The site on this MoaD/ThiS family protein from Methanococcoides poses a mixed chemical problem. Exposed hydrophobic side chains lie among lysines and a glutamate, next to a glycine-rich tail that offers little besides backbone. A binder has to cover the greasy surface without stranding the polar groups around it.

Target sequence: MSTTIKVKIFPDTPDGQAINVPDGSTYEDLLNVMDINQELVILLNDGKAVPIDDVVIEGTVTILKAISGG

Starting antibody Fv: VH: QVQLVQSGAEVKKPGASVKVSCKASGYTFTDELMNWVRQAPGQGLEWMGWIFPEEDGTNYAQKVQGRVTMTADTSTSTAYMDLRSLRSDDTAVYYCARAPLKDYGGPPLALDVWGQGTTVTVSS VL: DIVMTQTPLSLSVTPGQPASISCKSSQSLLISDGYNILYWYLQKPGQPPQLLIYEASNRASGVPDRFSGSGSGTDFTLKISRVEAEDVGIYYCMQSLAMIYTFGQGTKVEIK

Co-folded model of the target and the binder:
Amino acid sequence: MSTTIKVKIFPDTPDGQAINVPDGSTYEDLLNVMDINQELVILLNDGKAVPIDDVVIEGTVTILKAISGG
Amino acid sequence: QVQLVQSGAEVKKPGASVKVSCKASGYTFTDELMNWVRQAPGQGLEWMGWIFPEEDGTNYAQKVQGRVTMTADTSTSTAYMDLRSLRSDDTAVYYCARAPLKDYGGPPLALDVWGQGTTVTVSS
Amino acid sequence: DIVMTQTPLSLSVTPGQPASISCKSSQSLLISDGYNILYWYLQKPGQPPQLLIYEASNRASGVPDRFSGSGSGTDFTLKISRVEAEDVGIYYCMQSLAMIYTFGQGTKVEIK
């Protein structure tokens, strides 16, 4: 069984895309699947920070990502 | 030229609120973080939080959590910091400072452009 | 929260002599990408802070080459090879891991 979540990434993909993850996946698992360094991001759900060890729920999450040059 | 212009000095009594504005120009206001940093007289810099205007996303320092609200008006490219229930130890210069998320000629997450500062004095 | 500790807190320097400021963080600032998320700022008297060094060792645009940053992990150093009158002010280190910002206490640099 899988959970579908729309992931917006600023600055990369602000319009967002749907991602499927296994049910029970955490936001940390989501970041790992997407190869995103958790040390340079914050996740927002409805304008509020979400802990990376929370279980992913259906809907939209926004990832603010700092990008080093290059 | 990137520029941050802040509202003028404020004198307040304990228990009041203050709202400081920061008008941005010269960059895409919605694409970057706007930080608020304060400095009490003779003291160091203290981060208060940031707003991401595109999503109205905020992150507040624990010390001011519950008393601060940061907002943005994208139509005027203006950020606001509202601090409530003022105490005498909130007397400080309040700065806005932008932090890029992309390397568009500025390093990501650096506070690379600062406003001129707004002095808020809280006295009985 | 990550604690940033600067030493010394005050420094009086003869013009033309070198100066060195230490910054230590309570956690490693070295991310898996190989960058240290560490910044240096100068606040000249009566002015807002200005960015000097980013990612521990890179000079910001317009910063003279007498300023250099070094270090990795938890231990960082700002050096001024030859202090000039215009370098007077308070120097701060800062970190921004997890987009939570923390400053050191500041180091006041004066000319004697």

All structures and binding outcomes here are computed predictions, not measurements. Binder residues are labelled heavy or light, and numbering is sequential along each chain.

## Variant 1: light 35 and 99

Introducing light tyrosine 35 to leucine and light methionine 99 to proline increases predicted affinity. In CDR-L1, light Tyr35 rests on target Ser68, which leucine only grazes. In CDR-L3, proline gives up methionine's contacts with target Ile42, Leu64 and Lys65.

Contacts shift elsewhere too: heavy Lys102 gains a backbone hydrogen bond to target Lys65, and heavy Leu109 meets target Ile67, while heavy Glu55 loses its hydrogen bond to target Thr62. The benefit may come from this resettling, and neither replacement can be credited alone. Both enter the baseline.

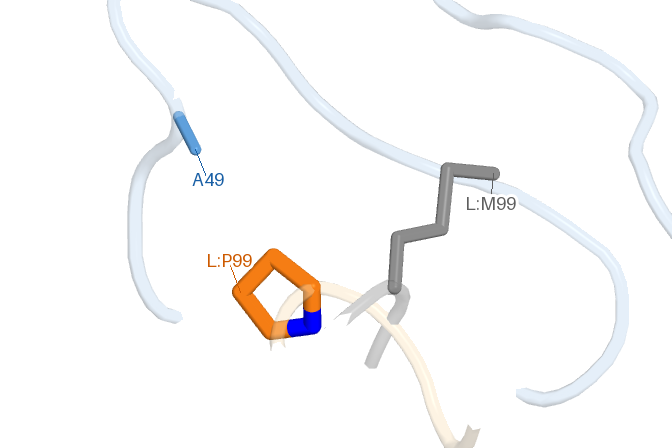
Light methionine 99 to proline, with the old binder laid onto the new pose, the old side chain gray, the new one orange and target Ala49 blue. These views use one predicted model apiece and draw its polar contacts as dashes; the description keeps to bonds found in a majority of the models.

## Variant 2: light 35

Between the baseline and the light leucine 35 to lysine variant, neither is predicted to bind better. Lysine turns a glancing contact into a hydrogen bond with the target Ser68 backbone, while light Asp33 leaves target Leu40. These effects may cancel, and leucine stays.

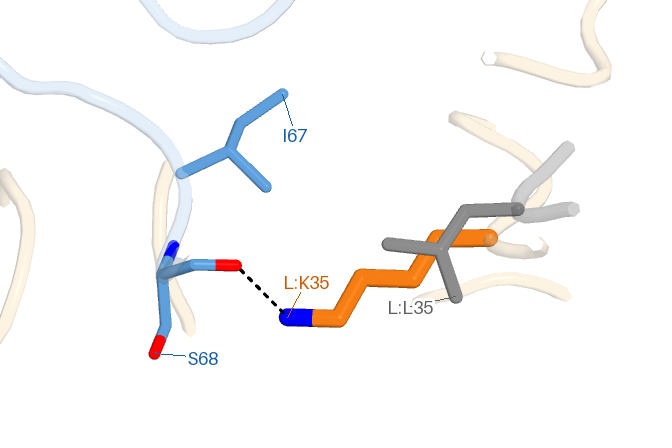
Light leucine 35 to lysine, with target Ile67 and Ser68.

## Variant 3: heavy 52 and 101

For heavy phenylalanine 52 to isoleucine with heavy leucine 101 to tryptophan, the predicted change in binding is a large decrease. In the baseline, heavy Phe52 in CDR-H2 covers target Phe10 and Leu64, and heavy Leu101 in CDR-H3 covers target Leu64 and Ala66. The variant cannot be placed reliably, so lost aromatic packing and crowding by tryptophan are only guesses. Neither replacement is kept.

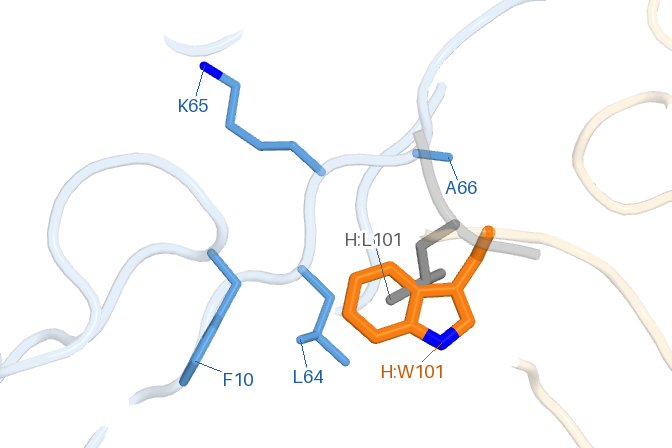
Heavy leucine 101 to tryptophan, with target Phe10, Leu64, Lys65 and Ala66.

## Variant 4: heavy 103 and light 98

Introducing heavy aspartate 103 to asparagine and light alanine 98 to aspartate leaves predicted affinity about the same. The heavy position goes from no stable contact to brushing target Pro11, and the light position loses its faint touch on target Val41 and Ile42. Both seem peripheral, and the baseline stands.

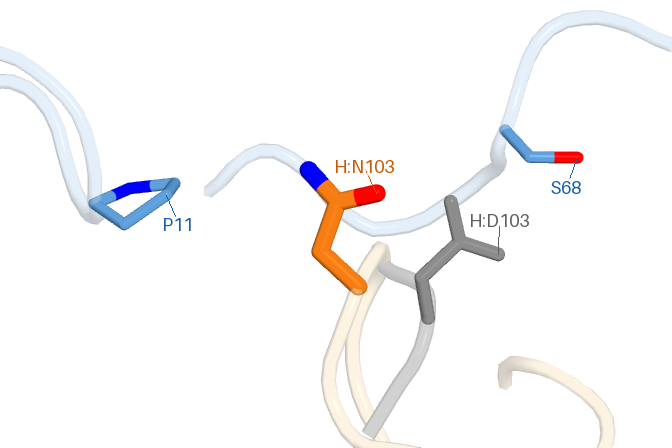
Heavy aspartate 103 to asparagine, with target Pro11 and Ser68.

## Variant 5: heavy 55 and 108

Between the baseline and the variant with heavy glutamate 55 to glutamine and heavy proline 108 to valine, the better predicted binder is the baseline. Heavy Glu55 in CDR-H2 forms a salt bridge with target Lys8 and lies against Phe10; neutral glutamine rests on target Thr62 instead. Valine sits more firmly on target Ala66 and Ile67 than proline does, but neighbouring CDR-H3 contacts rearrange. The lost charge pair is a plausible cause, though it is not isolated here.

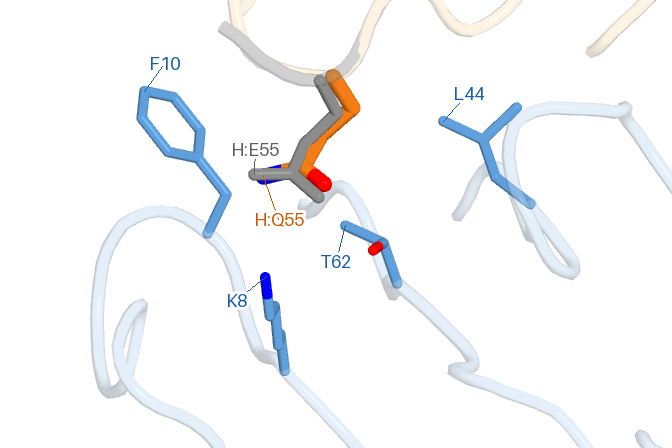
Heavy glutamate 55 to glutamine, with target Lys8, Phe10, Leu44 and Thr62.

## Variant 6: light 98

For light alanine 98 to leucine, the predicted change in binding is essentially none. Alanine skims target Val41 and Ile42, whereas leucine settles against both and reaches Ala66. The contacts do not explain why this added hydrophobic packing brings no benefit. Alanine stays.

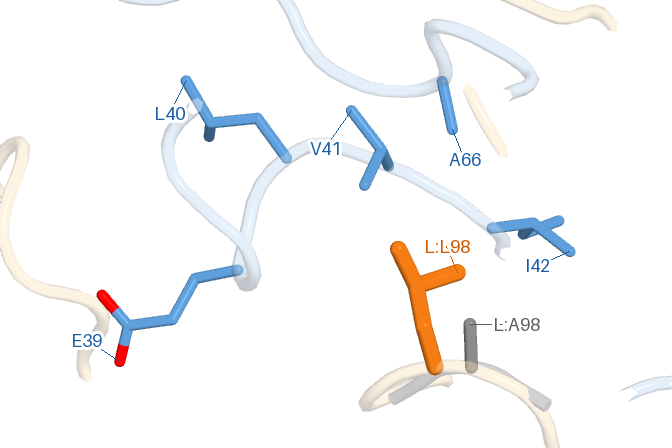
Light alanine 98 to leucine, with target Val41, Ile42 and Ala66.

## Variant 7: light 33

Introducing light aspartate 33 to tyrosine increases predicted affinity. This CDR-L1 aspartate lies against target Leu40 and Gly69, while tyrosine lies along Gly69 and Gly70 at the tip of the target's tail. Heavy Thr58 also gains a backbone hydrogen bond to target Ala49. A flat ring suits exposed glycine backbone, but removing a negative charge from a loop that faces target Glu39 could equally explain the gain. Tyrosine joins the baseline.

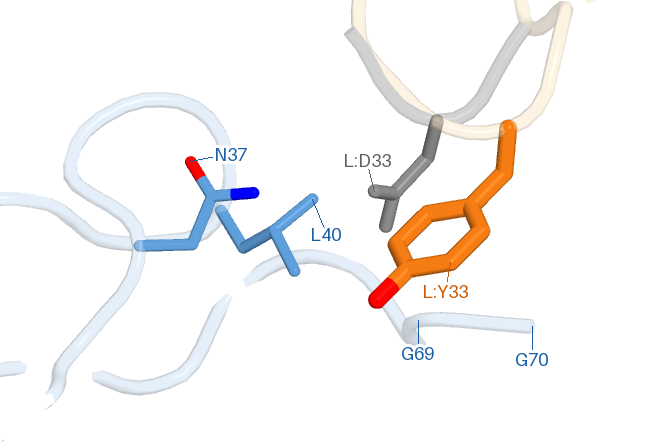
Light aspartate 33 to tyrosine, with target Asn37, Leu40, Gly69 and Gly70.

## Variant 8: light 32

Of the baseline and the light serine 32 to arginine variant, the baseline is expected to bind better. Serine's hydroxyl hydrogen-bonds to target Asn37 and Glu39. Arginine leans on target Asn37 and keeps only the backbone hydrogen bond to Glu39, forming no salt bridge despite the opposite charge. Its side chain is probably too long for this close polar fit.

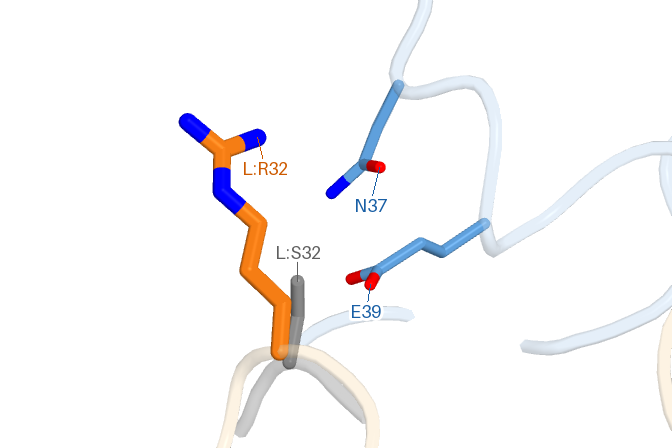
Light serine 32 to arginine, with target Asn37 and Glu39.

## Variant 9: heavy 55

For heavy glutamate 55 to valine, the computed change in binding is a large decrease. Valine still touches target Phe10 but cannot pair with Lys8. Heavy Lys102 also loses its backbone hydrogen bond to target Ala66 and its packing on Lys65 and Ser68. This single replacement suggests that the salt bridge helps hold the wider interface in register. Glutamate stays.

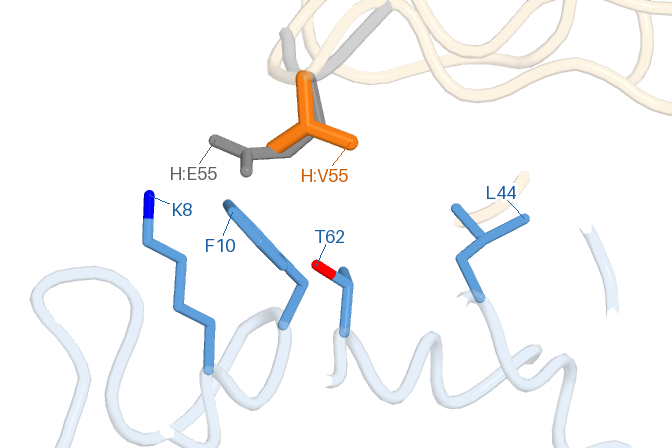
Heavy glutamate 55 to valine, with target Lys8, Phe10, Leu44 and Thr62.

## Variant 10: heavy 101 and 104

Introducing heavy leucine 101 to glutamine and heavy tyrosine 104 to leucine sharply decreases predicted affinity. In the baseline, heavy Leu101 sits on target Leu64 and Ala66, and heavy Tyr104 just reaches target Pro11. No trustworthy arrangement emerges for the variant. A polar amide may suit that nonpolar patch poorly, or the tyrosine may support CDR-H3. Both replacements are dropped.

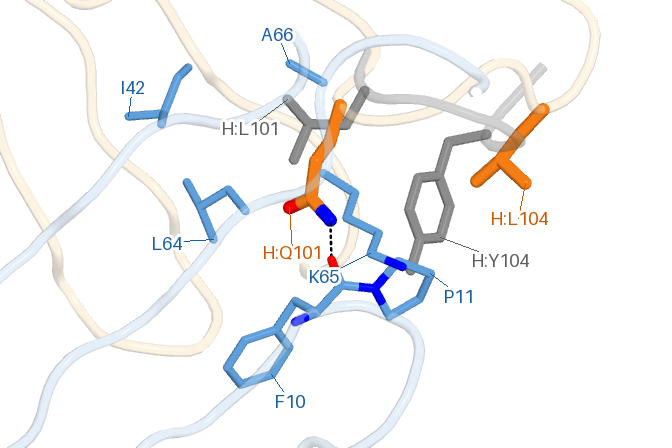
Heavy leucine 101 to glutamine and tyrosine 104 to leucine, with target Phe10, Pro11, Leu64 and Ala66.

## Variant 11: light 33

Between the baseline and the light tyrosine 33 to asparagine variant, the prediction favors neither. Ring packing on target Gly69 and Gly70 gives way to a hydrogen bond with the Ser68 backbone. Asparagine resembles the original aspartate in shape but is neutral, which suggests that charge matters more here than the ring. Tyrosine stays.

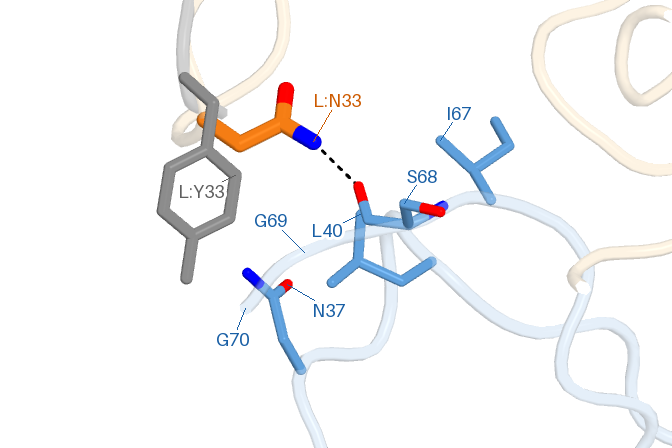
Light tyrosine 33 to asparagine, with target Ser68, Gly69 and Gly70.

## Variant 12: light 33

For light tyrosine 33 to threonine, the predicted change in binding is negligible. Threonine touches target Leu40 and Gly69, the same partners as aspartate, yet fares like tyrosine. With such different neutral side chains performing alike, loss of the negative charge is the simplest reading of the gain in variant 7. The baseline is unchanged.

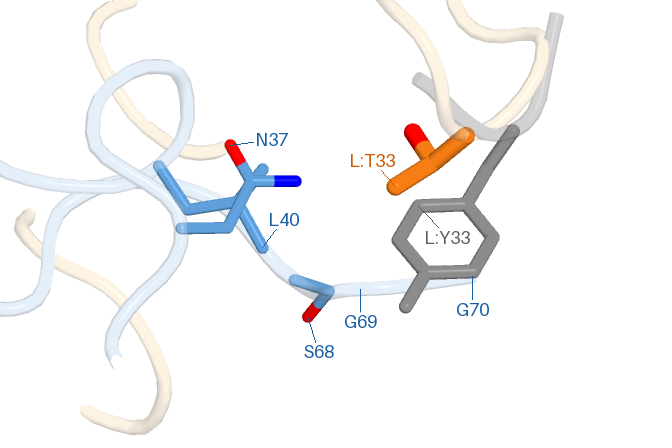
Light tyrosine 33 to threonine, with target Leu40, Gly69 and Gly70.

## Variant 13: heavy 33 and 55

Introducing heavy leucine 33 to threonine and heavy glutamate 55 to glycine greatly decreases predicted affinity. Heavy Leu33 in CDR-H1 only brushes target Ile42 and Leu64, while heavy Glu55 supplies the salt bridge to target Lys8. The variant's placement is too uncertain to read contacts from. Glycine cannot form that bridge and may loosen CDR-H2, but threonine could also contribute. Neither is kept.

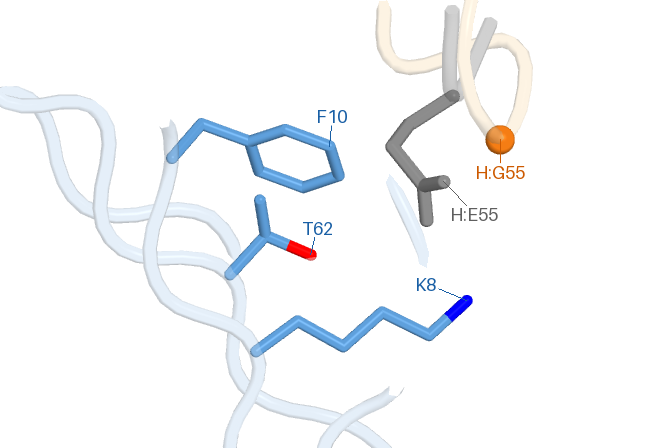
Heavy glutamate 55 to glycine, with target Lys8, Phe10 and Thr62.

## Variant 14: heavy 102 and light 35

Of the baseline and the variant with heavy lysine 102 to tyrosine and light leucine 35 to tyrosine, the better predicted binder is the variant. Heavy Lys102 holds a positive charge close to target Lys65. Tyrosine removes it, keeps the backbone hydrogen bond to target Ala66 and the packing on Lys65, Ile67 and Ser68, and adds Pro11.

At light 35, the restored starting tyrosine presses on target Ile67, which leucine only grazes. Relieved repulsion and fuller packing may both help, but their shares cannot be separated. Both replacements enter the baseline.

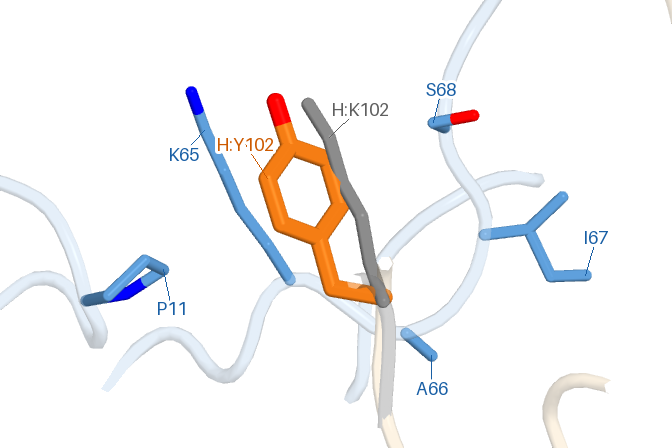
Heavy lysine 102 to tyrosine, with target Pro11, Lys65, Ala66, Ile67 and Ser68.

## Variant 15: heavy 101 and light 99

For heavy leucine 101 to asparagine with light proline 99 to phenylalanine, the modelled change in binding is a large decrease. Asparagine loses target Leu64 and scarcely reaches Ala66. Light Pro99 by now rests on target Ile42, and phenylalanine extends that contact to Val41 and Ala66, while light Ile37 loses target Ile67. Lost leucine packing would fit variants 3 and 10 as well, although the bulky ring may share the blame. The baseline stands.

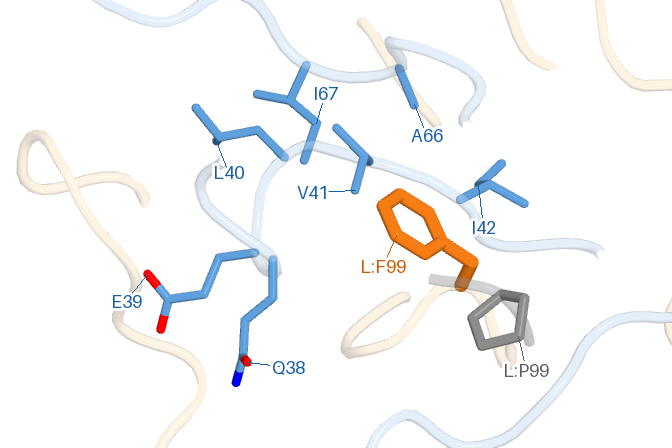
Light proline 99 to phenylalanine, with target Val41, Ile42, Ala66 and Ile67.

## Variant 16: heavy 33

Introducing heavy leucine 33 to serine sharply decreases predicted affinity. Leucine's own contact with target Ile42 and Leu64 is marginal, and serine makes no lasting contact. Other residues shift, however: heavy Leu101 loses target Ala66, heavy Tyr102 trades target Ser68 for Phe10, and light Ile37 loses target Ile67. Heavy Leu33 probably braces the surrounding loops, and it stays.

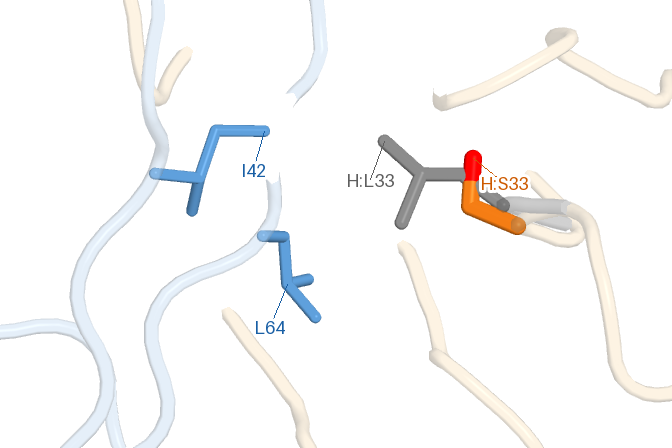
Heavy leucine 33 to serine, with target Ile42 and Leu64.

## Variant 17: light 32

Between the baseline and the light serine 32 to asparagine variant, the baseline is the stronger predicted binder. Asparagine keeps the backbone hydrogen bond to target Glu39 but, like arginine, loses serine's side-chain bonds to Asn37 and Glu39. Heavy Thr58 also loses its backbone bond to target Ala49. Polarity alone seems insufficient without the hydroxyl's short reach, and serine stays.

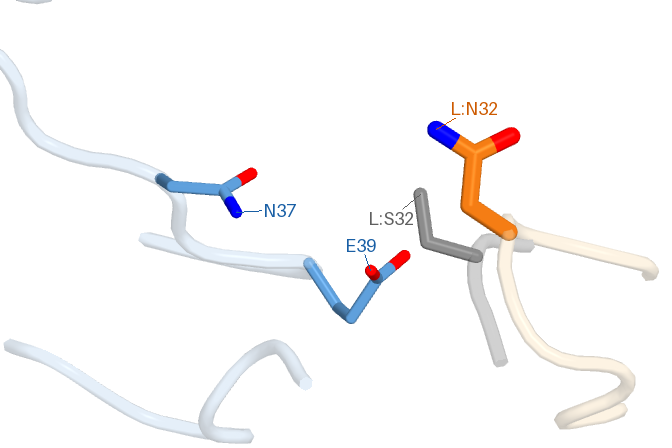
Light serine 32 to asparagine, with target Asn37 and Glu39.

## The resulting design

The best design overall is variant 14, predicted to bind far better than the start, with a confidently modelled interface. Its net replacements are heavy lysine 102 to tyrosine, light aspartate 33 to tyrosine and light methionine 99 to proline.

Final sequence: VH: QVQLVQSGAEVKKPGASVKVSCKASGYTFTDELMNWVRQAPGQGLEWMGWIFPEEDGTNYAQKVQGRVTMTADTSTSTAYMDLRSLRSDDTAVYYCARAPLYDYGGPPLALDVWGQGTTVTVSS VL: DIVMTQTPLSLSVTPGQPASISCKSSQSLLISYGYNILYWYLQKPGQPPQLLIYEASNRASGVPDRFSGSGSGTDFTLKISRVEAEDVGIYYCMQSLAPIYTFGQGTKVEIK

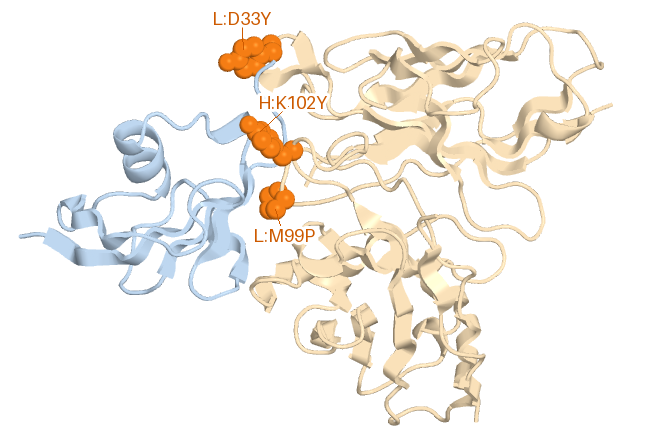
The whole final complex, with the target pale blue, the binder pale orange and the side chains that differ from the start as orange spheres.

## What this target wants

The predictions favor a hydrophobic center held between precise polar contacts. On one side, heavy Glu55 supplies a carboxylate for target Lys8. On the other, light Ser32 supplies a small hydroxyl for target Asn37 and Glu39. Between them, heavy Trp50, Phe52, Leu101 and Leu109 cover target Phe10, Ile42, Leu44, Leu64, Ala66 and Ile67, apparently supported by heavy Leu33. Leucine looks preferable at heavy 101, though every replacement there comes paired with another.

Along the target's tail, the predictions favor neutral side chains: tyrosines at heavy 102 and light 35, tested together, and tyrosine, asparagine or threonine at light 33. They argue against aspartate at light 33, longer side chains at light 32, a small polar residue at heavy 33, loss of the acid at heavy 55 and, more tentatively, positive charge beside target Lys65. Extra packing at light 98 brings no predicted gain, so preserving the polar contacts and the support beneath the center comes first.